# Reading an antibody interface with the anti-sigma F factor antagonist

The binder covers a patch of the Bacillota anti-sigma F factor antagonist where helices offer hydrophobic side chains, bordered by arginines and by loops bearing acidic residues and a phenylalanine. All structures and binding effects here are calculated, and only experiments could confirm them.

Target: MLLETEKVDNSLIVKIKGELDLLTAETFRNLVERAITAEKAQHLILDLEHVDFIDSSGLGVILGRYRRIREQGGNMAIVGVKPHVKRVLELAGILGIVKVYHQTEQALQEVN

Starting antibody Fv: VH: QVQLQQSDAELVKPGASVKISCKASGYDFKYFPMHWVKQKPEQGLEWIGYILPKRDEIKYNEKFKGKATLTADKSSSTAYMQLNSLTSEDSAVYFCKMEATQYWGQGTTLTVSS VL: DIVMTQSQKFMSTSLGNRVSVTCKASQNIDEFLAWFQQKPGQSPKTLIYSADFRYSGVPDRFTGSGSGTDFTLTINNVQSEDLAEYFCQQFYGGTWTFGGGTKLEIK

The two are predicted to dock like this:
Amino acid sequence: MLLETEKVDNSLIVKIKGELDLLTAETFRNLVERAITAEKAQHLILDLEHVDFIDSSGLGVILGRYRRIREQGGNMAIVGVKPHVKRVLELAGILGIVKVYHQTEQALQEVN
Amino acid sequence: QVQLQQSDAELVKPGASVKISCKASGYDFKYFPMHWVKQKPEQGLEWIGYILPKRDEIKYNEKFKGKATLTADKSSSTAYMQLNSLTSEDSAVYFCKMEATQYWGQGTTLTVSS
Amino acid sequence: DIVMTQSQKFMSTSLGNRVSVTCKASQNIDEFLAWFQQKPGQSPKTLIYSADFRYSGVPDRFTGSGSGTDFTLTINNVQSEDLAEYFCQQFYGGTWTFGGGTKLEIK
């Protein structure tokens, strides 16, 4: 699993390459938390363009990042999700609390 | 609407094998892990394992290796669990469960009777 | 294996009361815990995911709390339809393990 981060204004954009599953969930949590703290980001945008699979552990850490961002008054969005991954998020109920956008530019506007 | 429809109750003799099915509808079957869970009367639940049909990925609880065999047929959107060398300890209700969602099958009661 | 312990096998209450069902993990599982409800003669239904996330269609009188090793499912304003068995389940350790269940009885 590879993570790339970019801060735009008060938002941290995290691009994930690989899978969000049992094997990667702890690493994802730690790297994202470190990046939020180091960049003093208020908002979080997850770019899932290169994610082909998310299991229950991956869903758990996404929800954990959502709680973390909401506790500091920020917003969270998802971009670039493949159709089958979006369906996983939908059936797990995550789309009721985190919105999905096609483009990072739109997500940046919506979280501010 | 997501539905998980399991095969009917089974009454079998010790030493036999049985194959329980779980037919999925309302979603793209191959992209979601399907778990199997055992529940004995007056007891809790035990996890048997899962199959991810897209990758033919299978994981077993060590307790059920050799007892259970998980398969899936993507063309019929059906998961299967075969139980071998049945004993009275295998008498239970067996559920299929779609990972990370609220959806469970209705259960299949297996009775192993001498 | 991560052992999930529900220390109370039975609980009895009256309509309108608040009850708390507890679950303890043998090691830290962060927030990777779910709660299931099983009504008599029915299949289980997942109520709470990731410790405190309530699925759509689950009444808001059900709340989950806790992290690490100690978790609680709280049912406020208990209704007659809440007569069921409640189980916790961890998904942290690469396998699933379940608590032994807590049966809620309504007086």
């Amino acid at each position: 699993m590879l993570l790339e981060t970019e801060k735009v204004d008060n938002s941290l954009i995290v691009k994930i390459k690989g899978e969000l599953d049992l094997l990667t969930a702890e690493t994802f949590r730690n790297l994202v938390e470190r990046a939020i703290t180091a960049e003093k980001a208020q908002h979080l945008i997850l770019d899932l363009e290169h994610v082909d699979f998310i299991d229950s552990s991956g869903l758990g850490v996404i929800l954990g990042r959502y709680r973390r961002i909401r506790e500091q008054g920020g917003n969270m969005a998802i971009v670039g999700v493949k159709p089958h991954v979006k369906r996983v998020l939908e059936l797990a109920g995550i789309l009721g609390i985190v919105k999905v956008y096609h483009q990072t530019e739109q997500a940046l506007q919506e979280v501010n | 609407q997501v539905q998980l429809q399991q095969s009917d109750a089974e009454l079998v003799k010790p030493g036999a094998s049985v194959k329980i099915s779980c037919k999925a509808s309302g979603y793209d079957f191959k992209y979601f892990p399907m778990h199997w869970v055992k529940q004995k009367p007056e007891q809790g639940l035990e996890w048997i394992g899962y199959i991810l049909p897209k990758r033919d990925e299978i994981k077993y609880n060590e307790k059920f290796k050799g007892k259970a065999t998980l398969t899936a047929d993507k063309s019929s959107s059906t998961a299967y669990m075969q139980l071998n060398s049945l004993t009275s300890e295998d008498s239970a209700v067996y559920f299929c469960k779609m990972e990370a969602t609220q959806y469970w099958g209705q259960g299949t009661t297996l009775t192993v009777s001498s | 294996d991560i052992v999930m312990t529900q220390s109370q096998k039975f609980m009895s209450t009256s309509l309108g009361n608040r009850v708390s069902v507890t679950c303890k993990a043998s090691q830290n599982i962060d927030e990777f815990l779910a709660w299931f409800q099983q009504k008599p003669g029915q299949s289980p239904k997942t109520l709470i995911y990731s410790a405190d996330f309530r699925y759509s269609g689950v009444p808001d009188r059900f709340t989950g709390s806790g992290s690490g090793t100690d978790f609680t499912l709280t049912i406020n304003n208990v209704q007659s339809e809440d007569l069921a068995e409640y189980f916790c389940q961890q998904f942290y350790g690469g396998t699933w393990t379940f608590g032994g269940g807590t049966k809620l009885e309504i007086k």

HC and LC mark the binder's heavy and light chains, each numbered sequentially. The baseline is the best design so far, initially the starting Fv.

## Round 1

Q: HC Tyr31 in CDR-H1 rests against target His84, while LC Tyr92 in CDR-L3 has no lasting contact. What does HC Y31N + LC Y92H do?

A: Predicted affinity falls, so the baseline stays. HC Asn31 still meets His84, and LC His92 makes no lasting contact. A small amide may cover the histidine less well than a ring does, though either mutation could be responsible.

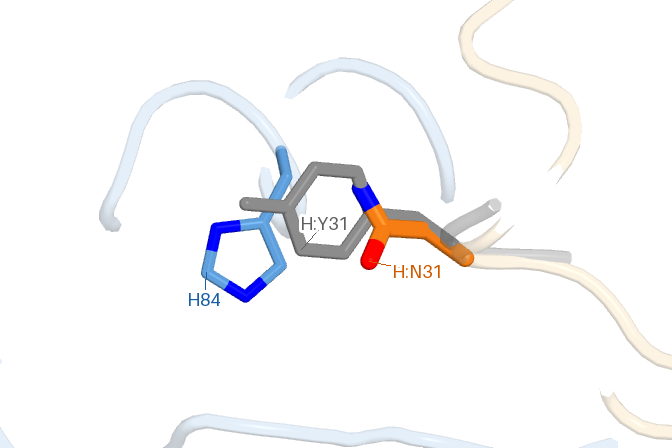
HC Y31N beside target His84, with the old side chain gray, the new one orange and the target blue. These views use one predicted model apiece and draw its polar contacts as dashes; only those that persist from model to model count as bonds in the text.

## Round 2

Q: HC Tyr31 meets target His84, and nearby HC Pro33 lies against target Phe53. How does HC Y31K + HC P33M fare?

A: The calculation disfavors the pair, and it is dropped. Both new residues keep the same partners, so contacts alone do not explain this. Losing the tyrosine ring is common to both rounds so far and may matter.

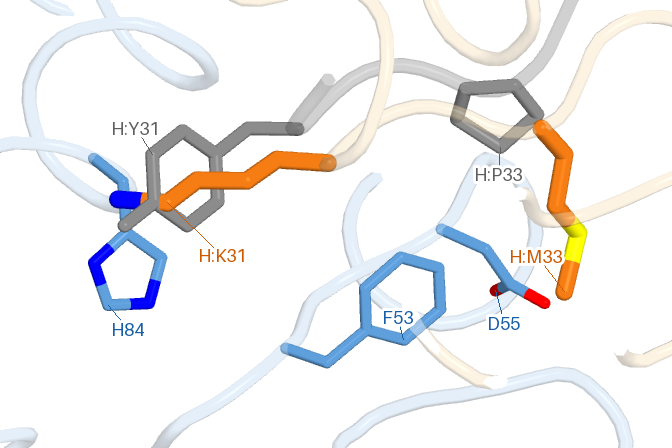
HC Y31K + HC P33M with target Phe53, Asp55 and His84.

## Round 3

Q: HC Leu52 in CDR-H2 touches target Phe53, and LC Tyr55 in CDR-L2 touches target Ala92. What follows from HC L52F + LC Y55L?

A: Predicted binding is about the same, and the baseline stands. HC Phe52 keeps its partner, while LC Leu55 only grazes Ala92. Elsewhere, HC Ala100 gains a backbone hydrogen bond to target Ser56, and LC Phe53 trades target Gly93 for Tyr66 and Arg67. Gains and losses may cancel.

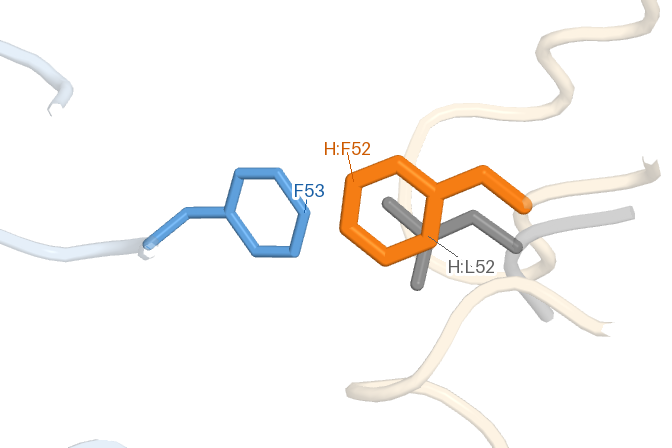
HC L52F beside target Phe53.

## Round 4

Q: HC Phe32 in CDR-H1 lies against target Arg87, Val88 and Leu91, and HC Pro33 against target Phe53. What happens with the larger rings of HC F32W + HC P33Y?

A: Predicted binding is weaker, and neither is kept. HC Trp32 holds Val88 and Leu91 but loses Arg87, while HC Tyr33 meets target Asp55 instead of Phe53. The combined bulk may shift the loop's fit.

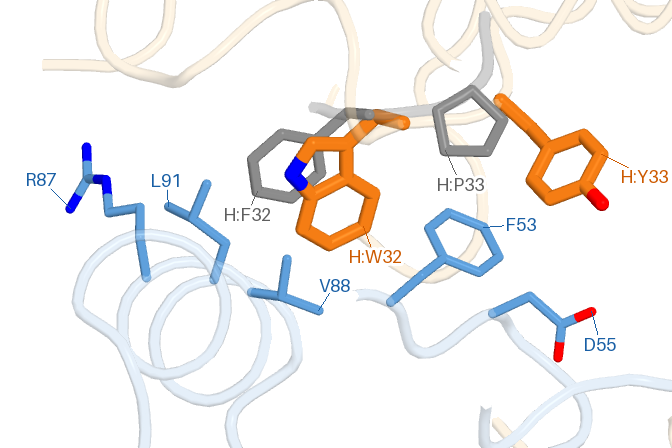
HC F32W + HC P33Y with target Phe53, Asp55, Arg87, Val88 and Leu91.

## Round 5

Q: LC Phe53 in CDR-L2 covers target Leu63, Gly93 and Ile97, while HC Pro33 meets target Phe53. What is the effect of HC P33V + LC F53M?

A: Predicted affinity holds roughly level, leaving the baseline in place. HC Val33 has no steady partner, suggesting that the proline's contact is dispensable. LC Met53 retains Leu63 and Ile97, so a long, flexible hydrophobic side chain seems able to replace the ring.

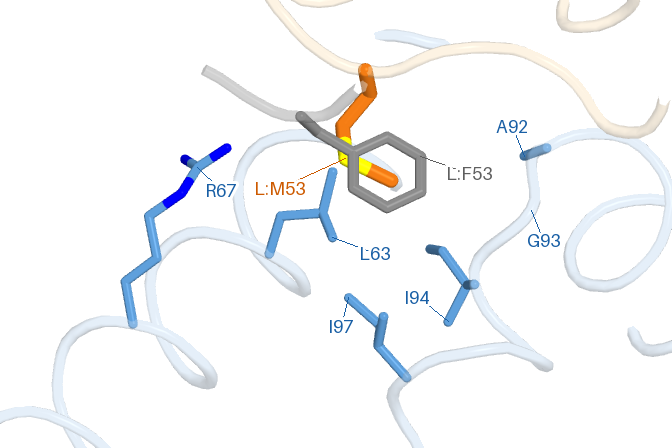
LC F53M with target Leu63, Gly93, Ile97 and their neighbors.

## Round 6

Q: In CDR-H3, HC Met98 brushes target Leu91 and HC Thr101 sits against it. What does HC M98S + HC T101M bring?

A: The pair is strongly disfavored by the calculation and discarded. No reliable bound arrangement emerges, so the new contacts are unknown. Serine might remove support from the loop, or methionine might crowd Leu91.

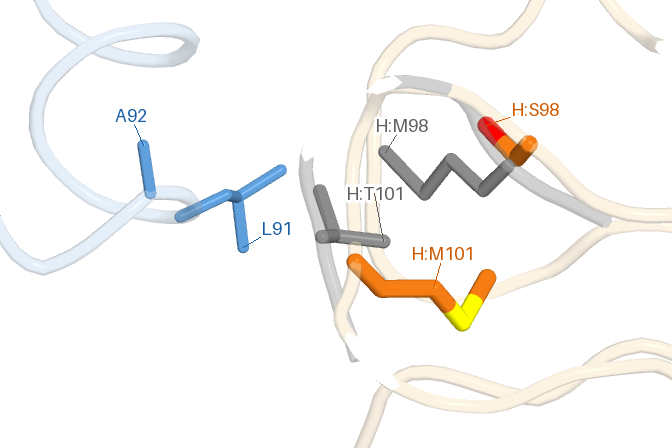
HC M98S + HC T101M near target Leu91 and Ala92.

## Round 7

Q: HC Glu99 in CDR-H3 hydrogen-bonds to the backbone of target Ser56, close to the like charge of target Asp55. LC Ser50 in CDR-L2 makes a backbone hydrogen bond with target Arg67. How does HC E99H + LC S50D compare?

A: Predicted affinity falls steeply, and the baseline remains. The complex cannot be placed with confidence. Histidine removes the charge repulsion but may forfeit the Ser56 bond, and the new aspartate could also contribute.

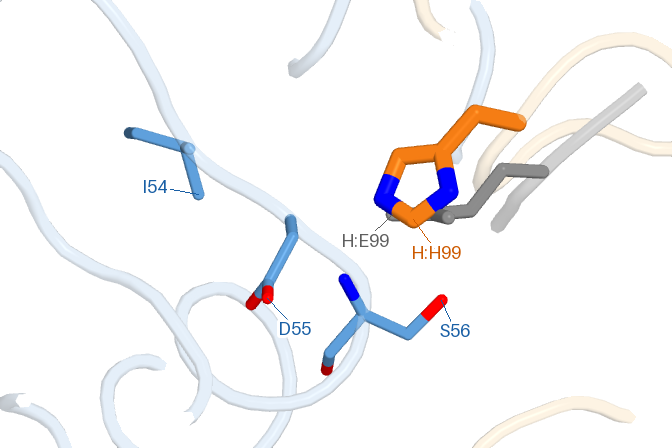
HC E99H near target Ile54, Asp55 and Ser56.

## Round 8

Q: HC Arg55 in CDR-H2 forms a salt bridge with target Glu19, and LC Phe53 covers target Leu63, Gly93 and Ile97. What comes of HC R55Y + LC F53V?

A: Predicted binding is much weaker, so both are set aside. The binder's position becomes uncertain. Tyrosine cannot form the salt bridge, but another suspect is valine, which may be too short for the patch that methionine reaches.

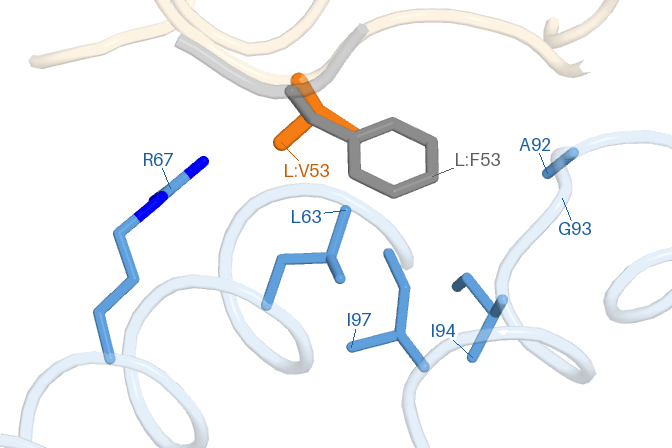
LC F53V facing target Leu63, Gly93, Ile97 and surrounding residues.

## Round 9

Q: Framework residue LC Tyr49 hydrogen-bonds to the backbone of target Ser56 and lies along Ser56, Leu59 and Leu63. LC Phe53 shares Leu63. What does LC Y49K + LC F53S do?

A: The calculation strongly disfavors this design, and the baseline is retained. No dependable docking is found. Replacing both rings with charged or small polar groups probably leaves the target's leucines poorly covered.

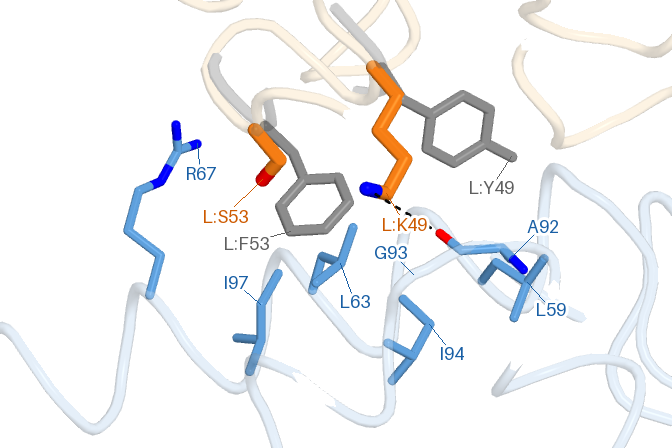
LC Y49K + LC F53S near target Leu59, Leu63, Arg67 and Ile97.

## Round 10

Q: HC Ala100 in CDR-H3 touches target Ser56, and LC Gly94 in CDR-L3 skims target Leu22. What results from HC A100D + LC G94A?

A: Predicted affinity drops sharply, and the pair is abandoned. The modelled complex is too uncertain to read. Aspartate plausibly brings an unwelcome charge near target Asp55 and Leu59, although losing glycine could also strain CDR-L3.

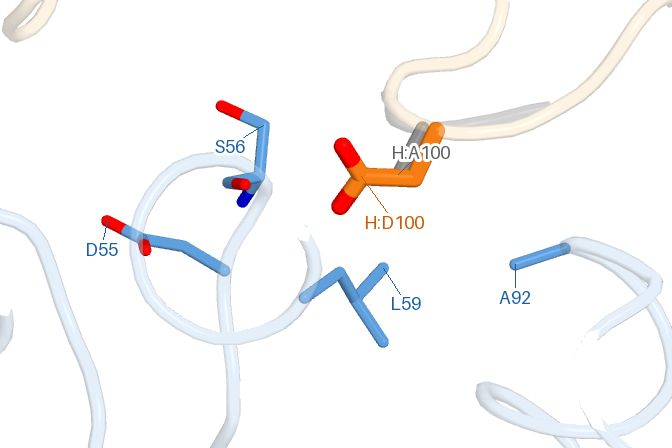
HC A100D with target Asp55, Ser56, Leu59 and Ala92.

## Round 11

Q: HC Arg55 pairs with target Glu19, and HC Glu99 bonds to target Ser56 near Asp55. How does HC R55Y + HC E99D turn out?

A: Predicted binding is essentially unchanged, as is the baseline. HC Tyr55 loses the salt bridge and only skims target Asp52. HC Asp99 keeps the bond to the Ser56 backbone, adds another to that serine, and no longer sits close to Asp55, which may compensate. Since R55Y is tolerated here, suspicion in round 8 shifts toward LC F53V.

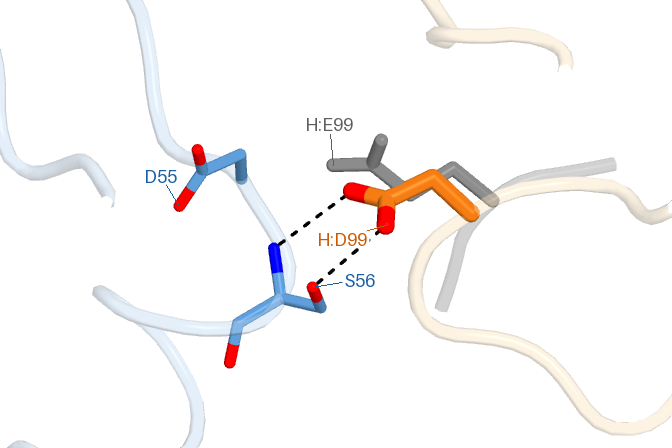
HC E99D beside target Asp55 and Ser56.

## Round 12

Q: HC Phe32 contacts target Arg87, Val88 and Leu91, while HC Tyr103 in CDR-H3 lightly touches Leu91. What happens with HC F32W + HC Y103W?

A: Predicted binding weakens greatly, and neither mutation is adopted. The calculation settles on no trustworthy arrangement. Two tryptophans may overcrowd the space around Leu91. F32W also appears in round 4, but never alone.

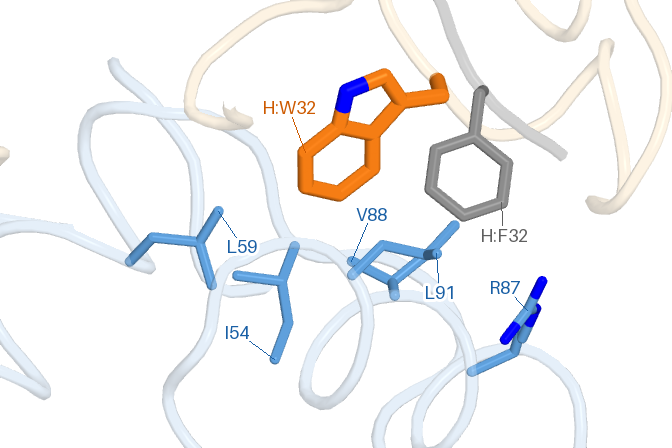
HC F32W near target Ile54, Leu59, Arg87, Val88 and Leu91.

## Round 13

Q: LC Tyr49 and LC Phe53 together cover target Leu59, Leu63 and Ile97, with the tyrosine bonded to target Ser56. What is the effect of LC Y49I + LC F53D?

A: Predicted affinity falls a long way, so the baseline holds. The binding geometry is unresolved. Isoleucine is hydrophobic but lacks the hydroxyl, and aspartate would put a charge against a nonpolar patch. Either could account for the loss.

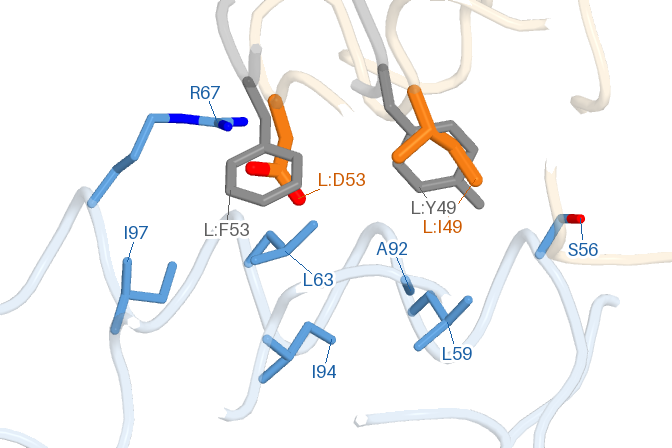
LC Y49I + LC F53D with target Ser56, Leu59, Leu63, Ile97 and nearby residues.

## Round 14

Q: HC Phe32 spans target Arg87, Val88 and Leu91, and HC Glu99 bonds to target Ser56. How does HC F32M + HC E99T fare?

A: The calculation disfavors it, and it is not carried forward. Of those partners, HC Met32 keeps only Val88, and HC Thr99 just brushes Ser56. HC Ala100 gains target Leu59, but that apparently cannot offset the lost packing and hydrogen bond.

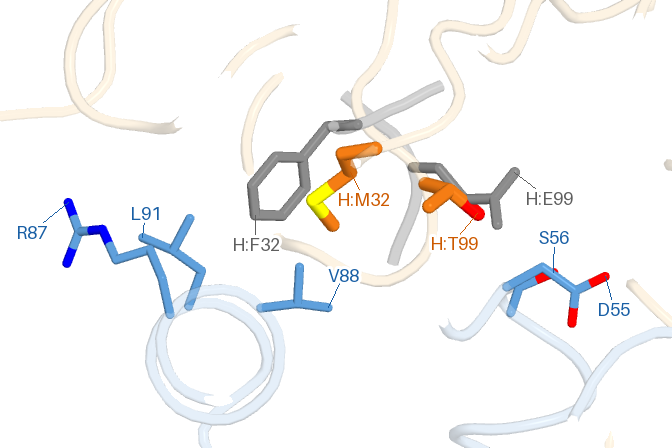
HC F32M + HC E99T with target Asp55, Ser56, Arg87, Val88 and Leu91.

## Round 15

Q: HC Lys30 in CDR-H1 has no lasting contact, and HC Ala100 touches target Ser56. What does HC K30I + HC A100L do?

A: Predicted affinity rises, and this design becomes the baseline. HC Leu100 reaches target Asp55 and Leu59 as well as Ser56, while HC Ile30 has no steady partner. Leucine probably fills space that alanine leaves open, without aspartate's charge, though its effect is not isolated.

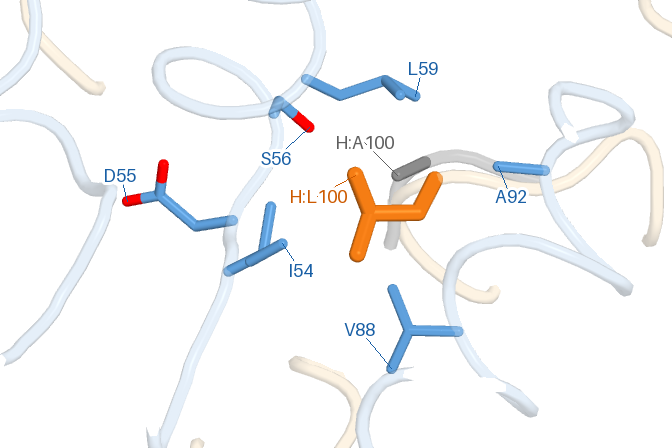
HC A100L among target Ile54, Asp55, Ser56, Leu59, Val88 and Ala92.

## Round 16

Q: In this baseline, neither HC Pro33 nor HC Lys54 in CDR-H2 holds a steady contact. What follows from HC P33A + HC K54Y?

A: Predicted binding is much stronger, and both mutations join the baseline. HC Tyr54 hydrogen-bonds to target Glu19 and leans against target Phe53, while HC Ala33 has no lasting contact. Tyrosine seems suited to a site with an acid beside a ring, though alanine may help indirectly.

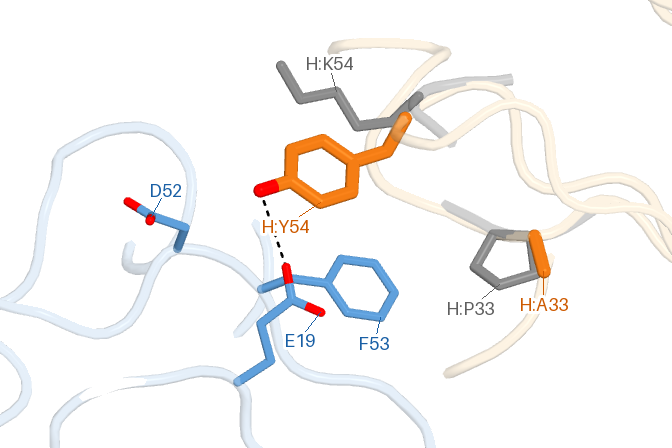
HC P33A + HC K54Y with target Glu19, Asp52 and Phe53.

## The best design

The overall best carries HC K30I + HC P33A + HC K54Y + HC A100L. The calculation favors it far above the start and models its interface with confidence.

Final sequence: VH: QVQLQQSDAELVKPGASVKISCKASGYDFIYFAMHWVKQKPEQGLEWIGYILPYRDEIKYNEKFKGKATLTADKSSSTAYMQLNSLTSEDSAVYFCKMELTQYWGQGTTLTVSS VL: DIVMTQSQKFMSTSLGNRVSVTCKASQNIDEFLAWFQQKPGQSPKTLIYSADFRYSGVPDRFTGSGSGTDFTLTINNVQSEDLAEYFCQQFYGGTWTFGGGTKLEIK

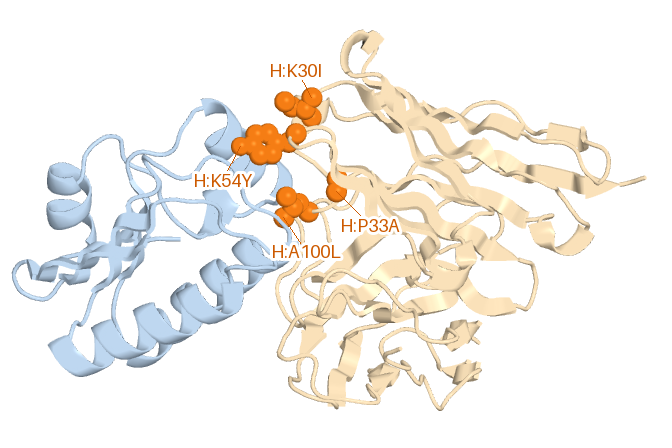
The final complex, with the target pale blue, the binder pale orange and side chains that differ from the start as orange spheres.

## What this target wants

The predictions favor hydrophobic cover for the target's helices. HC Phe32 lies on Val88 and Leu91, with HC Thr101 also against Leu91 and HC Tyr31 against His84. HC Leu100 and LC Tyr49 share Leu59, and LC Phe53 covers Leu63 and Ile97, where methionine also seems acceptable.

Among the polar contacts, the calculation favors hydrogen bonds to target Ser56 from LC Tyr49 and from glutamate or aspartate at HC 99. HC Tyr54 serves both target Glu19 and Phe53. In the final model, HC Arg55 pairs with target Glu19 and Asp21, and LC Asp52 with target Arg67.

Since mutations come in pairs, the cautions are inferences. The predictions argue against short or polar residues at LC 53, an acid at HC 100, extra bulk around target Leu91, replacing HC Tyr31 or HC Phe32, and giving up the hydrogen bonds to target Ser56.